Target, a DUF1826 domain-containing protein from Pseudomonadota: MDTVHLHHQGNERRPLLVIDDFWPDPEMLREDAAALRLGEIGPHYPGVRAEVPARLAETMRRRIAPLLATHFGFDPAPSVSEAYYSLVTTPPAALAPIQRLPHFDGVEPRRIALLLFLGHGAQGGTAFYRQRETGFESVDADRLDRFKATLEEGVRTHGMPDPAYIAGDTPLYERIALQPGAFNRALVYPGNTLHCAHLPPEVVLSADPLAGRLTLNLFLFDD

Starting binder: KIPATEREIEEAVQFLVEYLQLRAIRHRAEMSGSPEAMANYERKMASFSRRYAEFLRLWNKRHG

Backbone model:
Amino acid sequence: MDTVHLHHQGNERRPLLVIDDFWPDPEMLREDAAALRLGEIGPHYPGVRAEVPARLAETMRRRIAPLLATHFGFDPAPSVSEAYYSLVTTPPAALAPIQRLPHFDGVEPRRIALLLFLGHGAQGGTAFYRQRETGFESVDADRLDRFKATLEEGVRTHGMPDPAYIAGDTPLYERIALQPGAFNRALVYPGNTLHCAHLPPEVVLSADPLAGRLTLNLFLFDD
Amino acid sequence: KIPATEREIEEAVQFLVEYLQLRAIRHRAEMSGSPEAMANYERKMASFSRRYAEFLRLWNKRHG
Repeated sequence: MDTVHLHHQGNERRPLLVIDDFWPDPEMLREDAAALRLGEIGPHYPGVRAEVPARLAETMRRRIAPLLATHFGFDPAPSVSEAYYSLVTTPPAALAPIQRLPHFDGVEPRRIALLLFLGHGAQGGTAFYRQRETGFESVDADRLDRFKATLEEGVRTHGMPDPAYIAGDTPLYERIALQPGAFNRALVYPGNTLHCAHLPPEVVLSADPLAGRLTLNLFLFDD
Repeated sequence: KIPATEREIEEAVQFLVEYLQLRAIRHRAEMSGSPEAMANYERKMASFSRRYAEFLRLWNKRHG
């Protein structure tokens, strides 16, 4: 596949796929999002979302299934758990504490995230992090308690995160990778990795799907 | 005097972990087809939403 690039990121060597020209008609996806009413979903996403139709999410799952078997060892591909059109909208000054930090999607080993960039303007990207004190670049069930305790101690020592989107190294986290967004580029990565949006100042934080940083997020997981 | 930031971060981290668990519970309930599992998810999600909304209200009062 000429448009598929594999990276192994950080000390944990976690796979990440960059897939350019991912969808045949990305403009139709933008039109779908524009016809929906996006609202707040979940405590860590700094913006608005609307559910992607189940048939579309399943088609995307099937499209990446051979790549998941080849590069992640997941055969069959995990099932669709959630799928959203997403817009980052929250001004930095309004960020809740957890929105100022890298996150992970869950602790399960068969967890995959696909992030499709659908904006025409500046996209920023997705950044990946290491918790400095533990060295953790991903959080599974065995690591969760230590991750939590280390984060709590780190805030005690270094204070609250600034009301800003994290944009590189901090006292608590080291940035280990930055994957740039581009129109119709998909990123595919393990959902238990520490990550968050990379949002430099040129990214427009609009609630209009046709003007803002529109993405499609597909989350796969099963036991 | 315990800094408010430590306790607030402990609460915020616990809310994030609970939300991640609720996402997994919802998906497992959907896969099972069990109305009881779905009802359990709905009760837990409603409780989470009320408690998290109150946490944010207090946070904004202290830091807004």

All structures and effects described here were predicted, and none was measured.

## Mutant 1

R23H + R28F in the binder was predicted to be severely damaging. Arg23 had formed a salt bridge with target Glu82 and a hydrogen bond to the Asp105 backbone, while binder Arg28 had paired with target Glu108 and Asp223. In a shifted pose, His23 lay against target Phe104 and Phe28 had no lasting partner. Removing two positive charges from this acidic patch probably explained the loss.

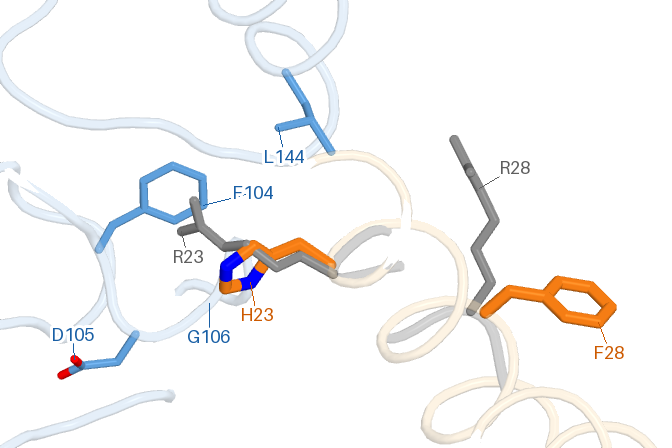
R23H + R28F near target Phe104 and Asp105, with the old binder overlaid on the new pose (old side chains gray, new orange, target blue). These views use one predicted model apiece and draw its polar contacts as dashes; the text goes by what most predictions agree on, which may be fewer bonds.

## Mutant 2

Predicted affinity fell sharply with T5K + L20Y. Lys5 reached target Met160, and Tyr20 hydrogen-bonded to target His44 and Asp105. However, leucine's packing on target Phe104 disappeared, as did the salt bridge from binder Arg28 to target Glu108. Tyrosine may have been too bulky here.

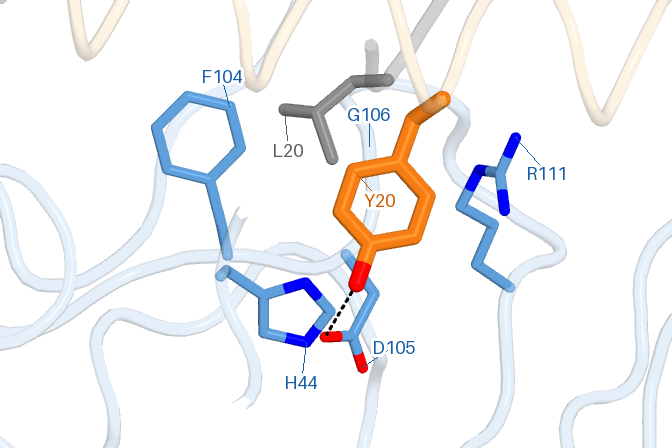
L20Y among target His44, Phe104 and Asp105.

## Mutant 3

Y19L + R23E + H27F gave far lower predicted affinity than the starting design, and no reliable pose. Glu23 would put a negative charge beside target Glu82, and Phe27 could not reproduce histidine's hydrogen bonds to target Ser79 and the Phe221 backbone. Either could have contributed.

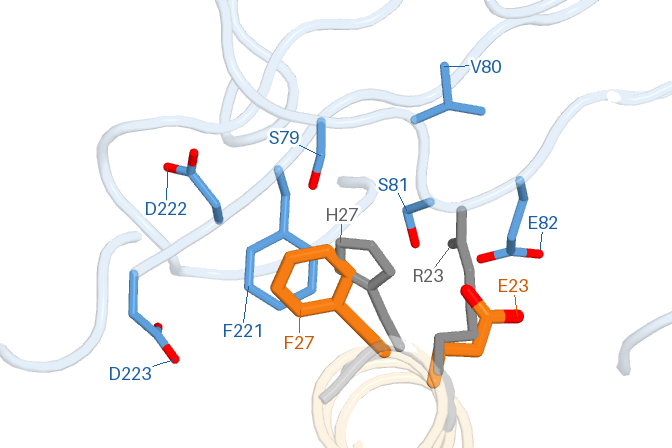
R23E + H27F overlaid on the earlier pose, near target Ser79, Glu82 and Phe221.

## Mutant 4

E6Y + R23H was predicted to be highly damaging. The binder could not be placed with confidence. Both original residues had formed salt bridges, Glu6 with target Arg156 and Arg23 with target Glu82, so the first helix plausibly lost two widely spaced anchors.

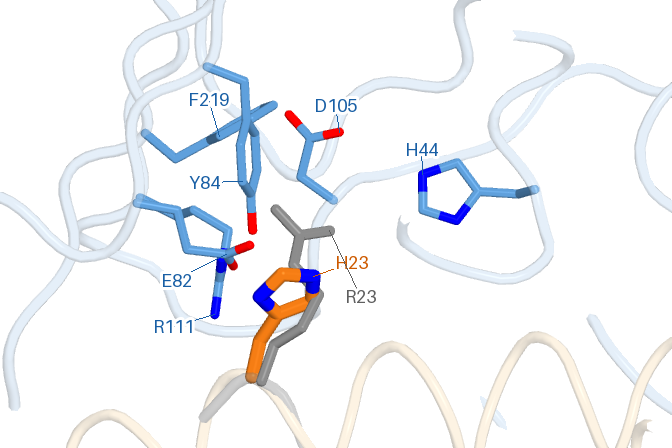
R23H overlaid on the earlier pose, near target Glu82 and Asp105.

## Mutant 5

With T5L + H27L, predicted affinity fell steeply. Leu5 only grazed target Met160. Leu27 kept histidine's packing against target Ser81 and Phe221 but made none of its hydrogen bonds, suggesting that this strand region needed polar partners as well as bulk.

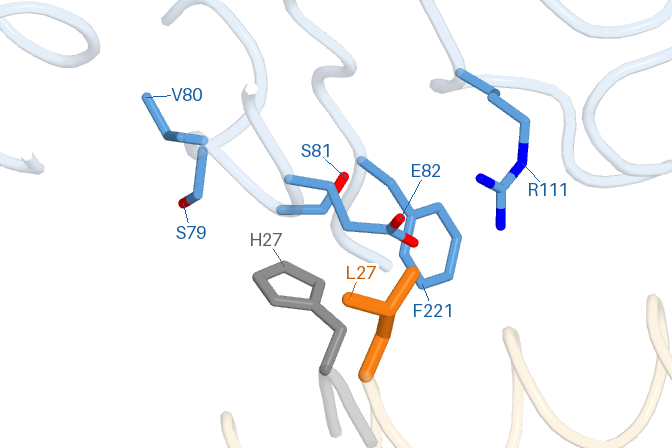
H27L beside target Ser79, Ser81 and Phe221.

## Mutant 6

Predicted affinity was much lower for E10D + V17W + Y52I, and its pose was uncertain. Tryptophan may have crowded the site Val17 had occupied against target Leu144 and Lys148. Isoleucine also lacked the hydroxyl with which binder Tyr52 could hydrogen-bond to the backbone of target Pro43.

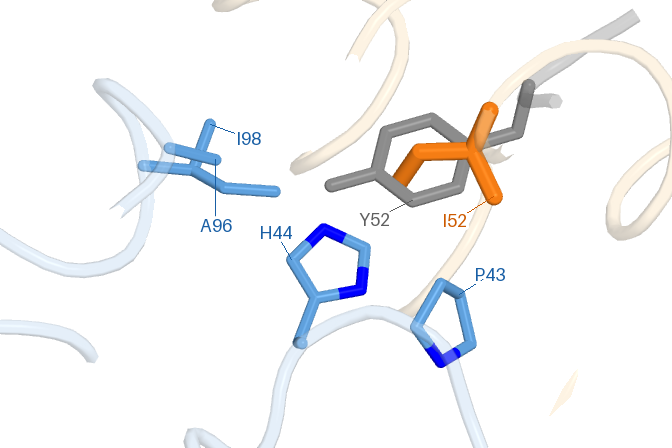
Y52I near target Pro43, His44 and Ile98.

## Mutant 7

E10K + L20Q + A24L was predicted to be advantageous and became the best design so far. Lys10 made little contact but removed a negative charge next to target Glu152. Gln20 added a hydrogen bond to the backbone of target Phe104, and Leu24 offered target Phe221 more hydrophobic surface than alanine had. Any of the three could have helped.

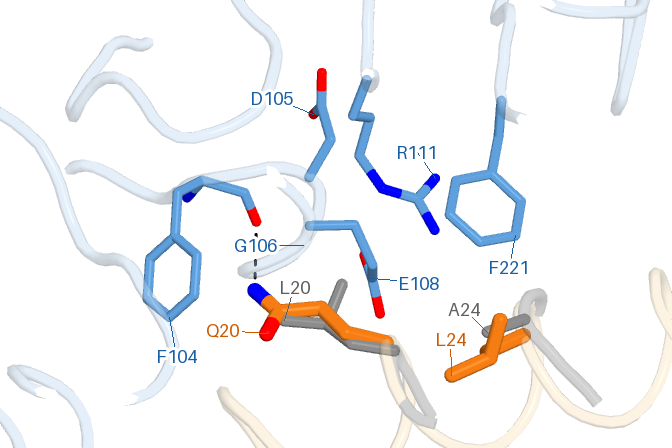
L20Q + A24L with target Phe104, Asp105 and Phe221.

## Mutant 8

Adding L56F + W59F to mutant 7 lowered predicted affinity. On the binder's second helix, Phe56 extended leucine's contact with target Ala96 to Leu95 and Pro97, while Phe59 kept tryptophan's target partners, Pro97 and Met160. These contacts did not explain the decline.

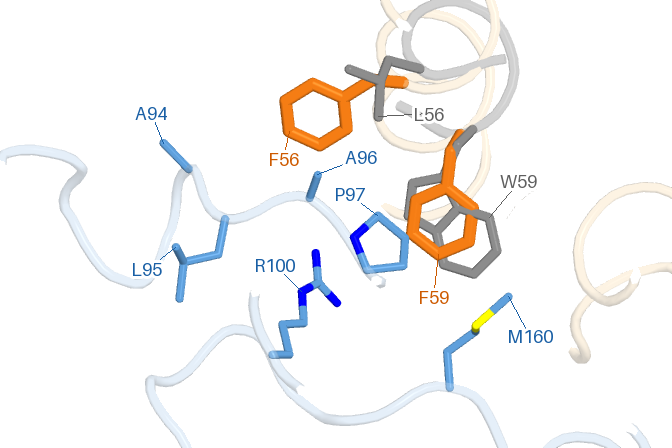
L56F + W59F near target Ala96, Pro97 and Met160.

## Mutant 9

V13L + Q20E + Y52F caused a large fall in predicted affinity. No dependable pose emerged. Leucine may have overfilled the space Val13 had held among target Lys148, Leu151 and Glu152, and binder Glu20 may have been repelled by target Asp105.

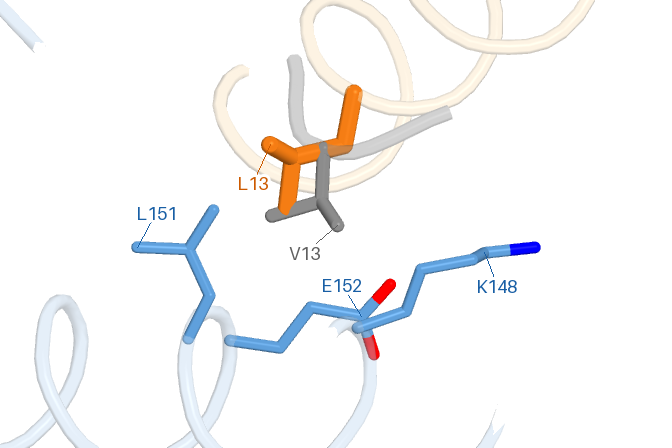
V13L beside target Lys148, Leu151 and Glu152.

## Mutant 10

Q14N + F55N was predicted to be damaging. Asn14 preserved the hydrogen bond to target Lys148, whereas Asn55 gave up phenylalanine's marginal contact with target Pro97. Such small differences left the cause unclear.

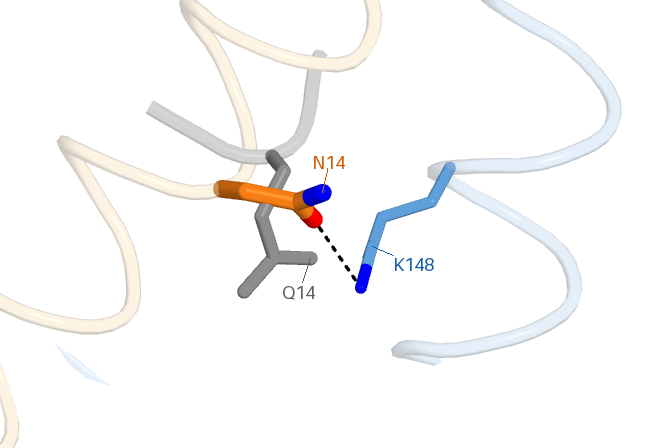
Q14N beside target Lys148.

## Mutant 11

Predicted affinity was lower for L16R + Y19Q than for mutant 7. Arg16 packed more closely than leucine on target Ile98 and His103, and Gln19 added a hydrogen bond to target His44. The cost of placing a charge in largely hydrophobic surroundings may have outweighed these gains.

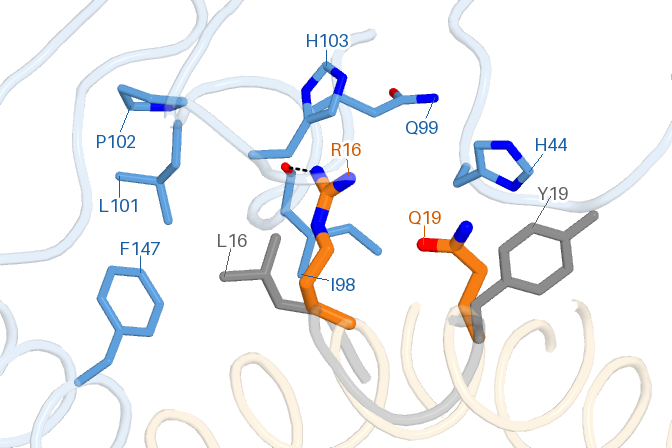
L16R + Y19Q near target His44, Ile98 and His103.

## Mutant 12

I9V + K10R, although conservative, was predicted to be strongly damaging. Ile9 had spanned target Glu152, Val155 and Arg156, whereas the shorter valine met Leu151 and Val155. Arg10 rested on target Glu152, but binder Glu6 also moved close to that acid. Poorer packing and charge repulsion were both possible causes.

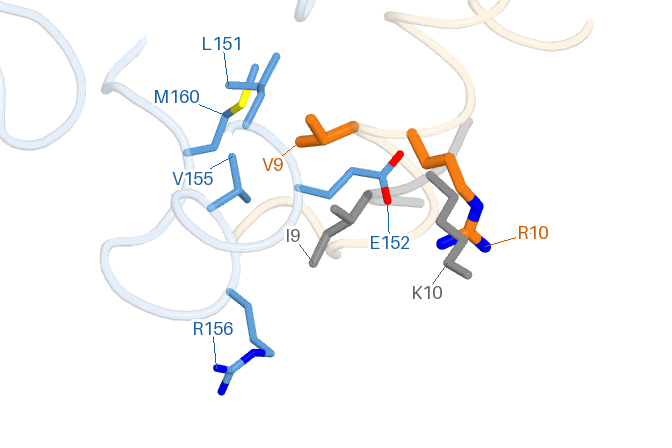
I9V + K10R with target Glu152, Val155 and Arg156.

## Mutant 13

Y19T + R23N was predicted to be tolerated, with little net change, and was not carried forward. Thr19 lay on target Pro43 instead of His44. Asn23 replaced arginine's salt bridge with hydrogen bonds to target Glu82 and Arg111, while binder Arg26 switched its salt bridge from target Glu51 to Glu82. This rearrangement may have compensated for the missing charge.

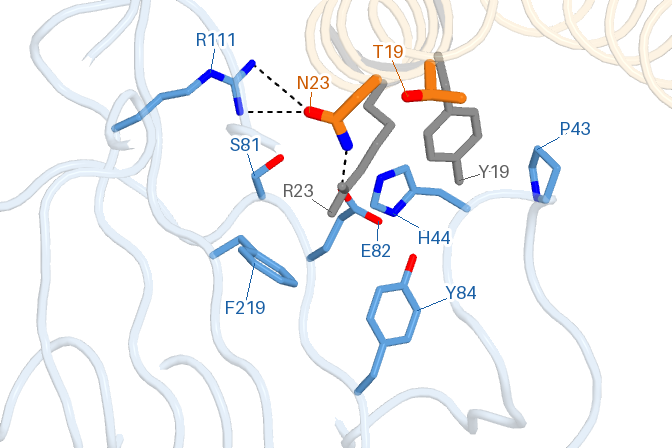
Y19T + R23N near target Pro43, Glu82 and Arg111.

## Mutant 14

Predicted affinity dropped far below that of mutant 7 with I9E + L16H + R23I. The binding arrangement was unresolved. Glu9 would bring an acid toward target Glu152, His16 would add polarity near target Ile98, and Ile23 could form no salt bridge with target Glu82.

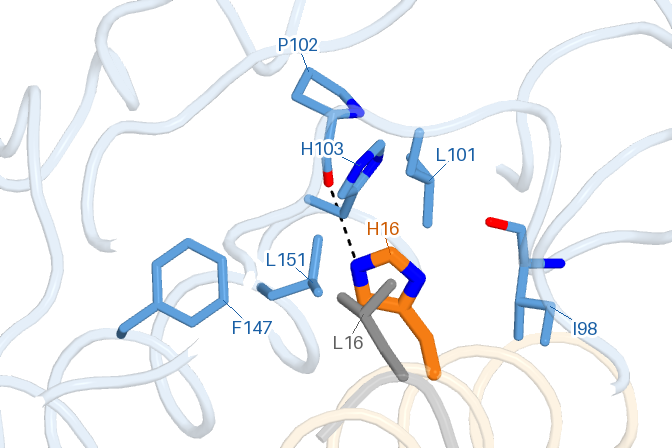
L16H among target Ile98, His103 and Phe147.

## Mutant 15

Predicted affinity rose with M45R + F48D, making this the best design so far. Phe48 and, marginally, Met45 had touched target Pro43, but neither replacement contacted the target consistently. Elsewhere, binder Arg23 gained a salt bridge with target Asp105, binder Arg26 hydrogen-bonded to target Tyr84, and binder Gln20 lost its hydrogen bond. The benefit may have been indirect.

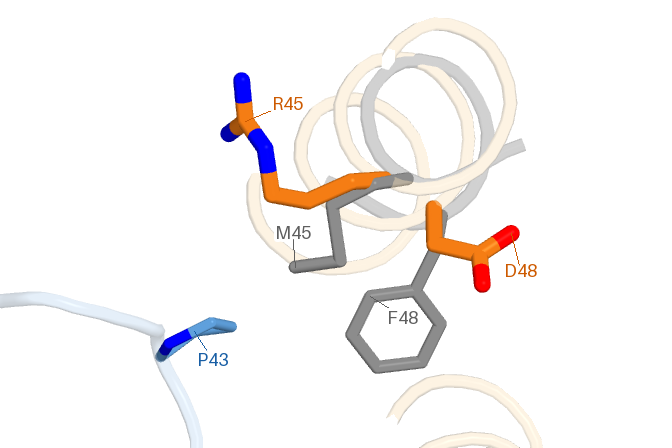
M45R + F48D with target Pro43.

## Mutant 16

Relative to mutant 15, R23L + L24Q had much lower predicted affinity. Leu23 still touched target Glu82, but the salt bridges to it and to target Asp105 were gone. Gln24 hydrogen-bonded to target Glu108 while giving up Phe221. The pair probably sacrificed both charge pairing and hydrophobic cover.

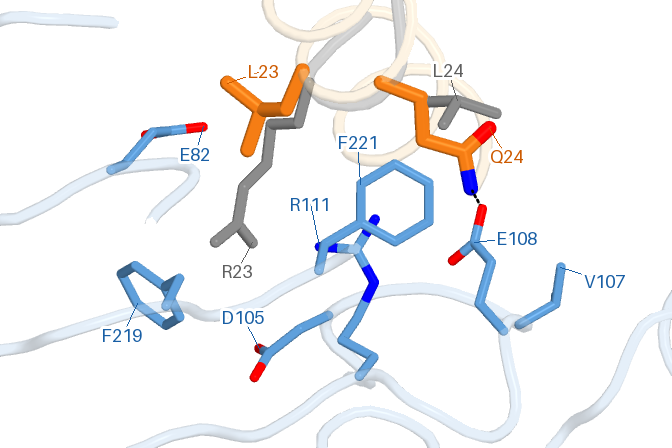
R23L + L24Q near target Glu82, Glu108 and Phe221.

## Mutant 17

Q20P + D48F gave higher predicted affinity than mutant 15 and was retained. Pro20 sat against target Phe104 and Asp105, where glutamine had met Phe104 and Gly106. Restored Phe48 and binder Tyr19 both regained target Pro43, and binder Val17 reached target Phe147. Proline usually strains a helix, so the added packing may have offset that cost; neither substitution was tested alone.

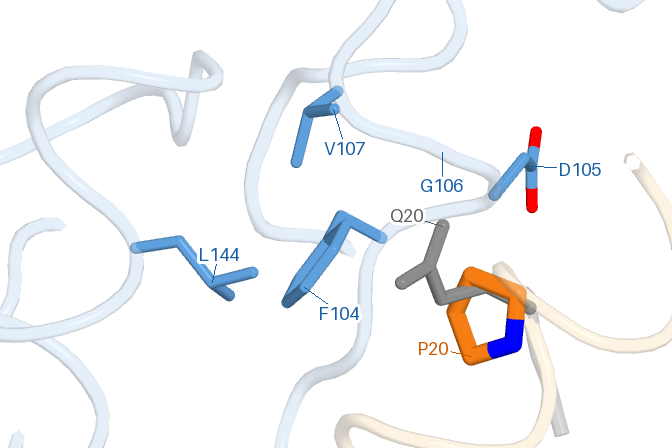
Q20P beside target Phe104, Asp105 and Gly106.

## What the predictions favor

Mutant 17 was the best design overall: KIPATEREIKEAVQFLVEYPQLRLIRHRAEMSGSPEAMANYERKRASFSRRYAEFLRLWNKRHG

It carried E10K + L20P + A24L + M45R, and its predicted affinity was far higher than that of the starting design.

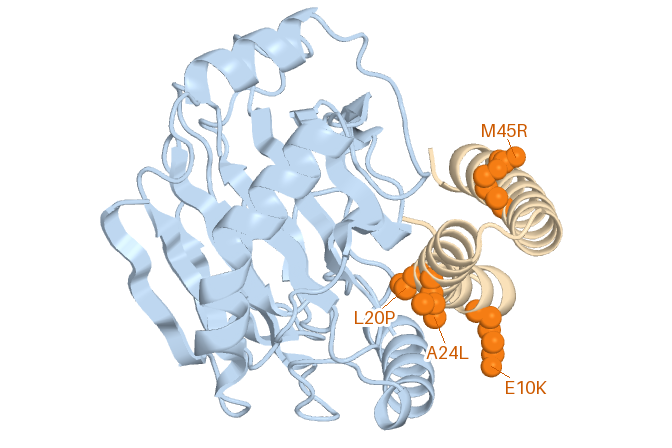
The final complex, with the target pale blue, the binder pale orange and side chains differing from the start as orange spheres.

The predictions favor a first helix that lays aliphatic side chains along the target: Ile9 on target Val155, Val13 on Leu151, Leu16 on Ile98, Val17 on Leu144 and Leu24 on Phe221. Pro20 covers target Phe104. Aromatic binder residues Tyr19, Phe48 and Tyr52 gather around target Pro43, while the binder's Phe55 and Trp59 cover target Pro97.

Around this packing, the favored binder offers complementary polar groups: Glu6 for target Arg156, Lys10 for Glu152, Arg23 for Glu82 and Asp105, Arg28 for Asp223, and His27 for Ser81 and the Phe221 backbone. Asparagine can apparently serve at position 23 when another binder arginine pairs with target Glu82.

Because every mutant combined substitutions, these preferences remain inferences. They argue against acids at binder positions 9, 20 and 23, larger side chains at 13 and 17, tyrosine at 20, polar residues at 16, and nonpolar replacements at 23 and 27.